# Side-chain swaps in a nanobody against a UPF0033 protein

The target was a UPF0033 domain-containing protein, possibly just one domain of it. Its site spanned the N-terminal stretch, neighbouring strands and loops, and part of a helix.

Target sequence: MDISVTKSIDERGEVCPVPDVDAKRALAKMNSGDILEVLIDYPLSKERIPANATKDGHEVLAIEETGTSEWRILIKVK

The binder was a 123-residue nanobody, with recognition loops CDR1, CDR2 and CDR3.

Starting sequence: EVQLVESGGGLVQPGGSLRLSCAASGFTFSDYAMSWVRQAPGKGLEWIGRIFTKGRIDYNPSLKSLVTISRDNSKNTLYLQMNSLRAEDTATYYCARNLFVLGGRVATSGNYWGQGTTVTVSS

Backbone model:
């Protein structure tokens, strides 16, 4: 199944708090039902971004490993 | 309305080079990752690469040595430089806003695409 991503942000090479702040800002600008892709390589972001998105009412659709210590997070905007 | 218009295609001899352009309008270009995709006659879509807003570029590994993606946010323009062109590079080339690639396959629903520009590599 192909997922249609509305916007992608690249947070590889960034550490706390930049990925968390950038993801929160991006989600706040997007419309309900839009899908954000976040690319990360910082292990704490893998836990913090999904947790913060869920706390803010968004739906975490997937957390996928894309390479050695690299992940993508897919978030559907509330 | 979001619009993407590709240009720069044409006939080129094998071994030649070509630079394609994609003019974007109707959205804040600097906020979005942008992709190039191509489709050879009778073939499926082949993802070329994606350039992110912070400047990182992810390329299709099989094409990485042949292409260079760049963008100029002040001109709302995405570029594809192609070198050492071969007959198999004959295709229609498309730009797309924030194209998502899963397992080498191109996701086609919900994305904005240009009409494409045709590159023919022939003696």
């Amino acid at each position: 199944m192909d997922i249609s991503v509305t916007k992608s942000i690249d947070e590889r090479g960034e550490v706390c708090p930049v990925p968390d702040v950038d993801a929160k800002r991006a989600l706040a600008k997007m419309n309900s039902g839009d899908i954000l892709e976040v690319l990360i390589d910082y292990p704490l972001s893998k836990e913090r971004i999904p947790a913060n998105a869920t706390k803010d009412g968004h739906e975490v659709l997937a957390i996928e490993e894309t390479g050695t210590s690299e992940w993508r997070i897919l978030i559907k905007v509330k | 309305e979001v619009q993407l218009v590709e240009s720069g295609g044409g006939l080129v001899q094998p071994g030649g080079s070509l630079r394609l352009s994609c003019a974007a309008s109707g959205f804040t270009f600097s906020d979005y990752a942008m992709s190039w995709v191509r489709q050879a006659p009778g073939k499926g879509l082949e993802w070329i690469g994606r350039i992110f807003t912070k400047g990182r570029i992810d390329y299709n590994p099989s094409l990485k040595s042949l292409v260079t993606i760049s963008r100029d946010n002040s001109k709302n323009t995405l570029y594809l430089q192609m070198n050492s062109l071969r007959a198999e590079d004959t295709a229609t080339y498309y730009c797309a806003r924030n194209l998502f690639v899963l397992g080498g396959r191109v996701a086609t629903s919900g994305n904005y695409w240009g009409q494409g520009t045709t590159v023919t590599v022939s003696s």

All binding effects and structures described here came from a structure prediction model, not from experiments. Numbering runs sequentially along each chain rather than by an antibody scheme.

## Design 1: D31R

With D31R in CDR1, predicted affinity fell sharply from the start. The binder's Asp31 had grazed the target's Lys7 and Lys29, and the variant could not be placed reliably. Arginine probably brought unwelcome positive charge near those lysines.

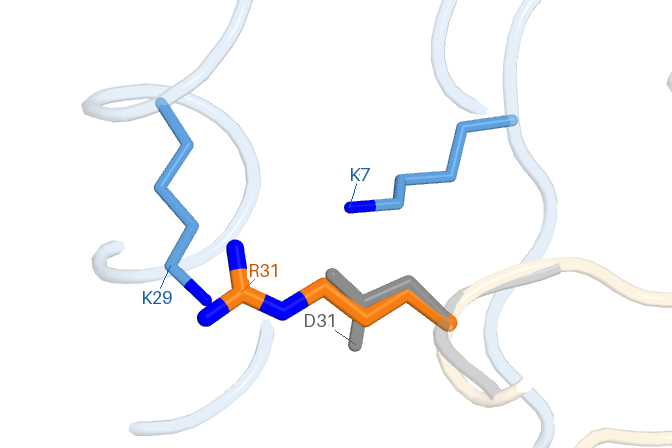
D31R laid onto the earlier pose near target Lys7 and Lys29, with the old side chain gray, the new one orange and target residues blue. These views use one predicted model apiece and draw its polar contacts as dashes; the description keeps to bonds found in a majority of the models.

## Design 2: V101D

The CDR3 swap V101D left predicted affinity about level and was not kept. Val101's backbone had hydrogen-bonded to the target's Arg72, which Asp101 only brushed. The new acid formed no salt bridge, and the binder's Arg50 now sat near the similarly charged Arg72.

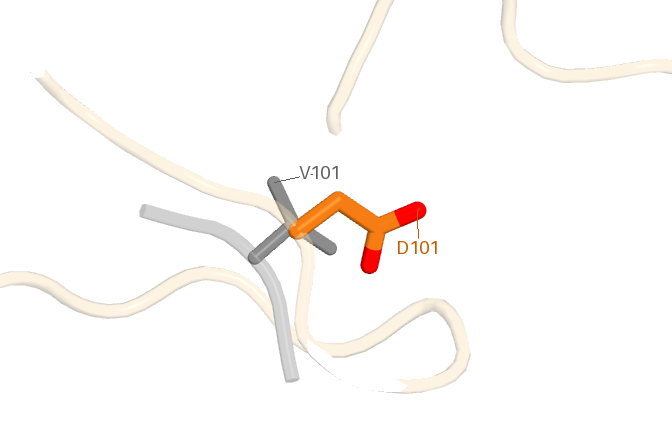
V101D, with no target residue close enough to draw.

## Design 3: N98D

N98D, also in CDR3, came out far behind in the prediction. Asn98 had rested against the target's Lys7 and Ser8, hydrogen-bonding to both the backbone and side chain of Ser8. No dependable pose emerged for the variant. Aspartate has a similar shape but lacks the amide hydrogen-bond donor, which may have been needed here.

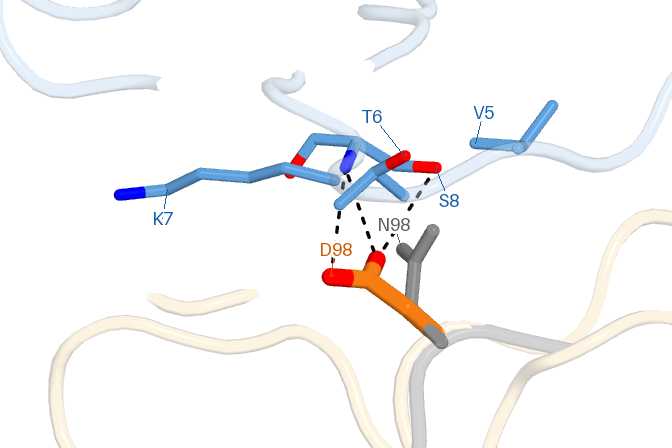
N98D beside target Val5, Thr6, Lys7 and Ser8.

## Design 4: R50N/R56D

Pairing R50N with R56D in CDR2 greatly decreased predicted affinity. Arg50 had made a hydrogen bond to target Ser8 and a salt bridge to Glu37, while Arg56 lay against target Asp10 and Arg12, bridging to the former. The new pose was uncertain. Losing positive charge opposite those acids plausibly hurt, though neither swap was tested alone.

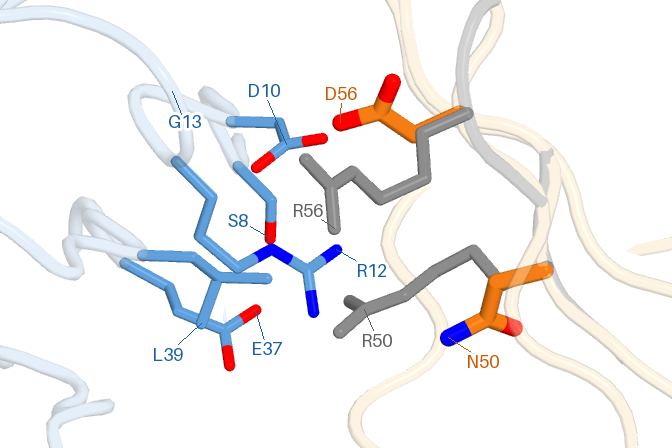
R50N/R56D on the earlier pose, near target Ser8, Asp10, Arg12 and Glu37.

## Design 5: N98D/S109G

The N98D/S109G design was predicted to bind far more weakly and had no convincing placement. In CDR3, Ser109 had hydrogen-bonded to target Ser4 through its backbone, something glycine could also do. N98D had already caused a large drop by itself and could account for this one.

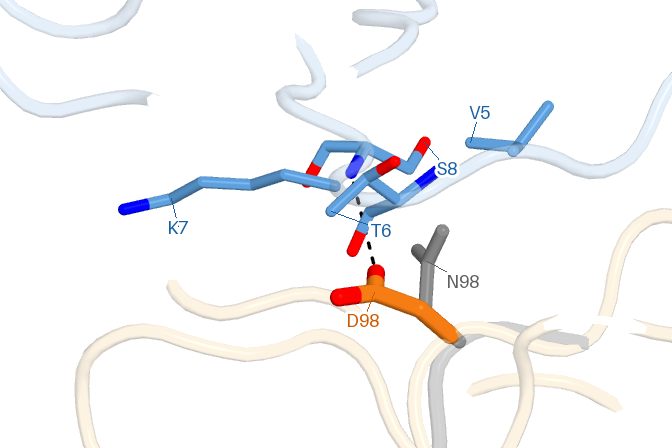
N98D with target residues Val5 through Ser8.

## Design 6: Y32E/R56W

After Y32E in CDR1 and R56W in CDR2, predicted affinity fell steeply. The swaps removed both the ring lying against target Lys7 and the charge paired with target Asp10. Without a trustworthy pose, this design could not show which loss mattered.

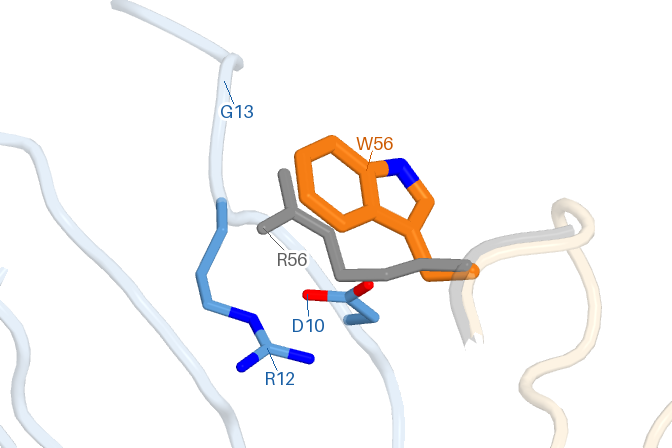
R56W overlaid on the earlier pose beside target Asp10, Arg12 and Gly13.

## Design 7: R50N/G110F

R50N together with G110F came out far behind in the prediction, with the binding arrangement unresolved. Asparagine could not reproduce Arg50's salt bridge to target Glu37. CDR3's Gly110 had only skimmed target Ser4, but a bulky ring there might have distorted the loop. Either swap could have been responsible.

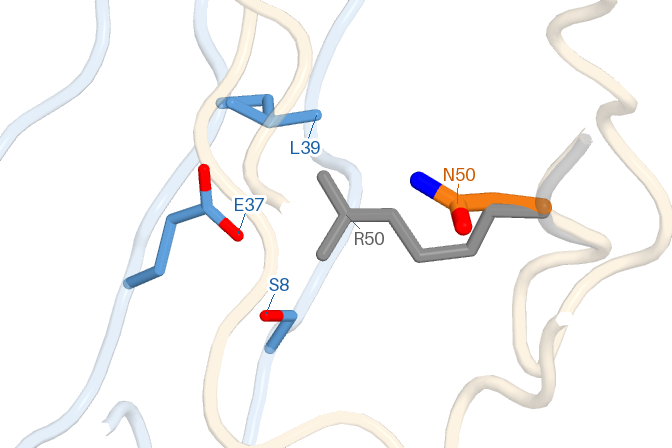
R50N on the earlier pose, with target Ser8, Glu37 and Leu39.

## Design 8: D58T

The CDR2 swap D58T brought a large decrease in predicted affinity. Asp58 had formed a salt bridge with target Arg12, and the neutral threonine variant found no reliable pose. The acid may also have eased repulsion between Arg12 and the binder's nearby Arg56.

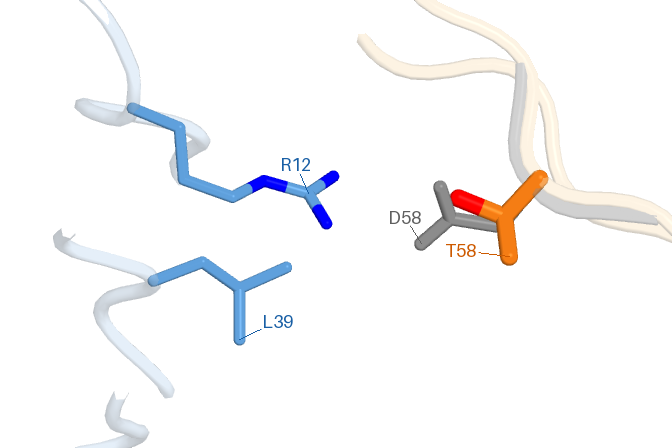
D58T superimposed on the earlier pose near target Arg12 and Leu39.

## Design 9: N98D/F100Y

Combining N98D and F100Y in CDR3 made predicted affinity fall a long way. Phe100 had nestled against target Val5 and Arg72, but the new pose was too doubtful to interpret. With N98D present, the effect of tyrosine's extra hydroxyl remained unknown.

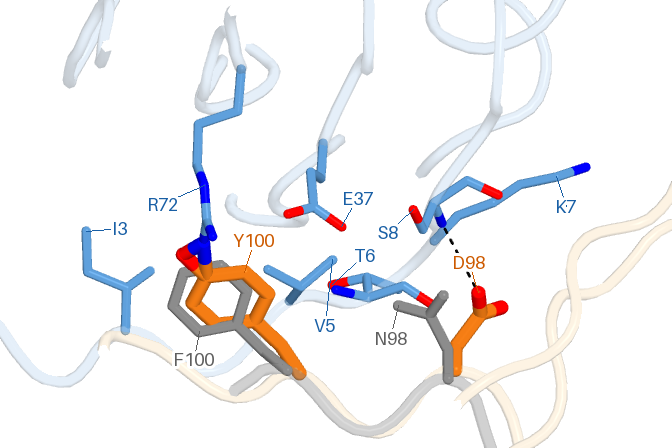
N98D/F100Y near target Val5, Lys7, Ser8, Glu37 and Arg72.

## Design 10: F100R

F100R was predicted to bind much more weakly than the start, still the running best. The variant could not be positioned with confidence. Arginine probably suited the greasy side chain of target Val5 less well than phenylalanine had, and it may have repelled target Arg72.

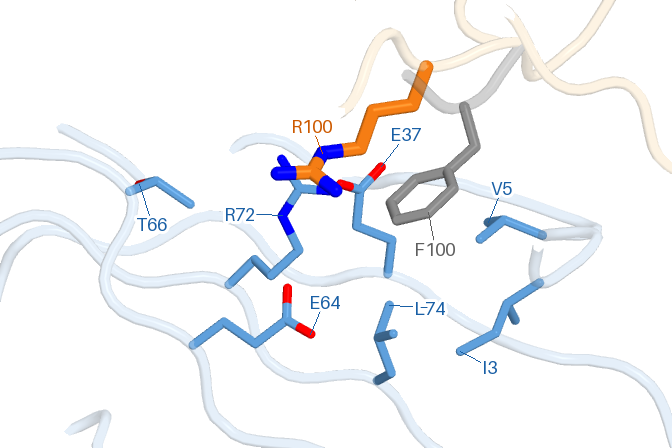
F100R on the earlier pose, among target Ile3, Val5, Glu37, Arg72 and Leu74.

## Design 11: L102Y

With L102Y in CDR3, predicted affinity rose, and this design became the running best. Leu102 had made only glancing contact with target Met1 and Glu64. Tyr102 lay against Glu64 and hydrogen-bonded to it, suggesting that a longer, hydroxyl-tipped side chain suited this spot. Elsewhere, the binder's Arg56 gained a salt bridge to target Glu70, and its Arg50 came near target Arg72.

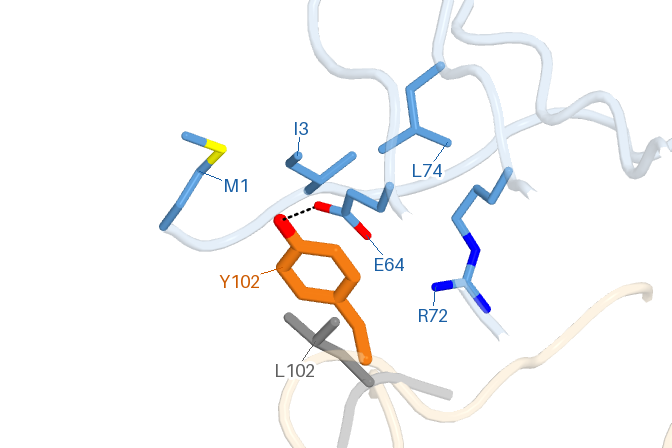
L102Y with target Met1, Ile3, Glu64, Arg72 and Leu74.

## Design 12: R56H/Y102I

R56H/Y102I came out behind the L102Y design in the prediction. His56 hydrogen-bonded to target Asp10 but lacked arginine's packing and its bridge to Glu70. Ile102 leaned on target Ile3, giving up tyrosine's contacts with Glu64. The replacement contacts apparently did not cover the losses, though each swap's share was unclear.

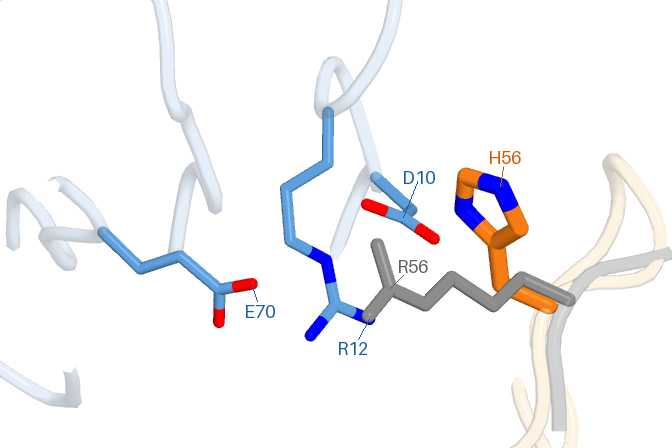
R56H beside target Asp10, Arg12 and Glu70.

## Design 13: R105G/A107S

Adding R105G/A107S to the L102Y design increased predicted affinity, and both swaps were carried forward. Neither CDR3 position touched the target consistently before or after, so their own contacts did not explain the gain.

Nearby, Phe100 gained a backbone-to-backbone hydrogen bond with target Val5, and Val101 settled against target Asp2. The binder's Arg56 also switched its salt bridge from Glu70 to Asp10. One or both swaps may have let CDR3 adopt a better-fitting shape.

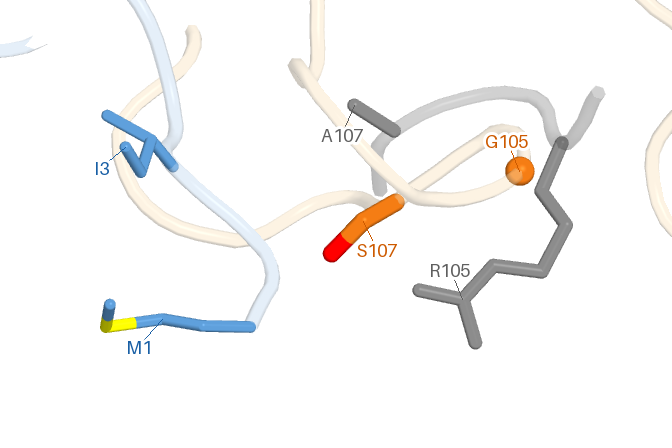
R105G/A107S, with target Met1 and Ile3.

## Design 14: Y32E

When Y32E alone was made in the running best, predicted affinity decreased sharply. Glu32 replaced tyrosine's packing against target Lys7 with a salt bridge, and the binder's Asp31 gained a backbone hydrogen bond to that lysine. However, Asn98 lost its packing against Lys7 and its bond to the backbone of target Ser8, while Arg56 traded target Asp10 for Glu70. An attractive charge pair seemingly could not repay the disruption around it.

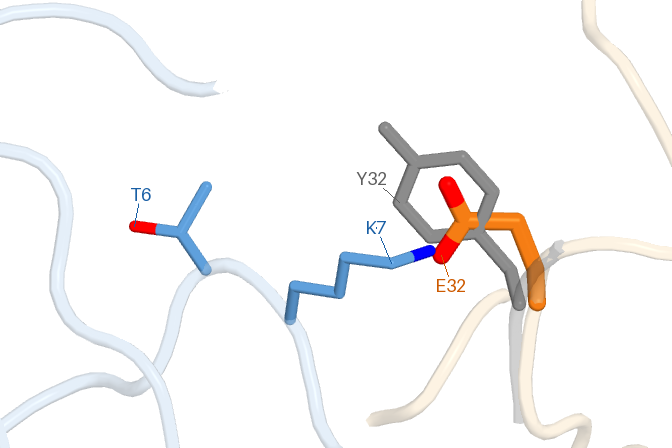
Y32E next to target Thr6 and Lys7.

## Design 15: R56W

R56W by itself was predicted to bind far more weakly than the running best, and yielded no credible pose. Arg56 had lain along target Asp10 and Arg12, pairing with the acid. Tryptophan offered plenty of surface, but its rigid bulk and lack of charge probably fitted this polar patch poorly.

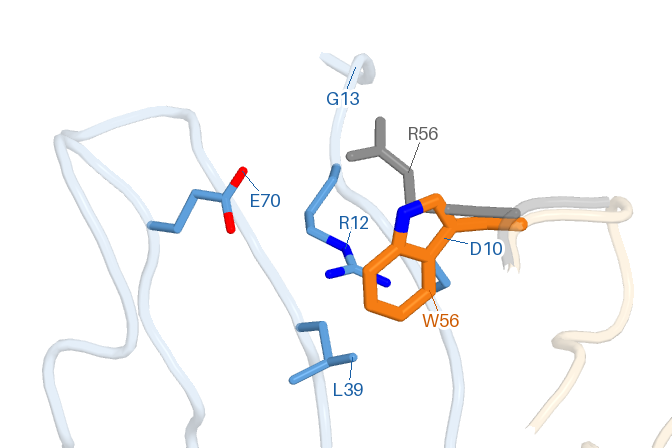
R56W laid onto the earlier pose near target Asp10, Arg12, Leu39 and Glu70.

## Design 16: T108R/N111G

The CDR3 pair T108R/N111G came out ahead of the running best in the prediction and was kept. Position 108 had no lasting target contact with either side chain, and Gly111 lost asparagine's faint touch on target Ser4 and Val5. The binder's Arg56 moved its bridge from Asp10 to Glu70, but that had also happened with Y32E. The contacts left this gain unexplained.

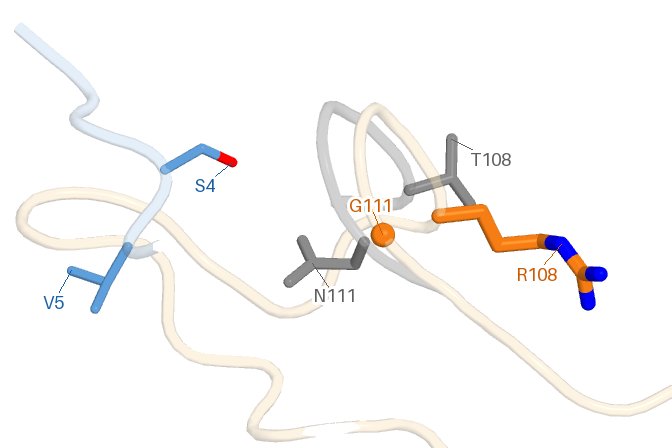
T108R/N111G, with target Ser4 and Val5.

## The overall best: L102Y/R105G/A107S/T108R/N111G

Design 16 ranked highest. It was predicted to bind far more tightly than the start, with a confidently modelled interface.

Final sequence: EVQLVESGGGLVQPGGSLRLSCAASGFTFSDYAMSWVRQAPGKGLEWIGRIFTKGRIDYNPSLKSLVTISRDNSKNTLYLQMNSLRAEDTATYYCARNLFVYGGGVSRSGGYWGQGTTVTVSS

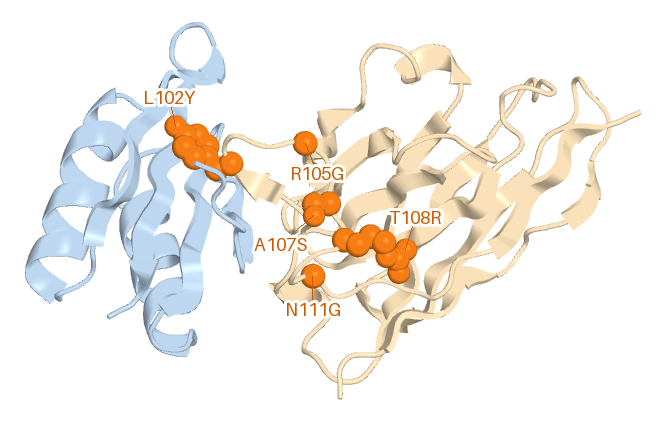
The final complex, with the target pale blue, the binder pale orange and side chains that differ from the start as orange spheres.

## What this target wants from a binder

In CDR2, the predictions favored complementary charges: Arg50 facing target Glu37, Arg56 within reach of target Asp10 or Glu70, and Asp58 opposite target Arg12. Arg50 was only ever changed alongside another residue, so its case was less direct. Phe52 covered target Asp10 and Leu39, and Lys54 bridged to target Glu11, Glu14 and Asp22, though neither was varied.

Around target Lys7, Ser8 and Lys29, the preferred binder residues were an acid at 31, an aromatic ring at 32 and an amide at 98. Further along CDR3, the predictions favored the rings of Phe100 and Tyr102. In the final model, their backbones paired with target Val5 and Ile3 respectively, and Tyr102 sat among target Ile3, Ala62, Glu64, Arg72 and Leu74. Paired swaps that put glycine at 105 and 111 also helped, perhaps through loop shape.

The predictions argued against arginine at binder positions 31 or 100, acids at 32 or 98, tryptophan at 56 and threonine at 58. They gave no reward for simply adding an acid near a positive target residue, especially where it displaced existing packing or hydrogen bonds.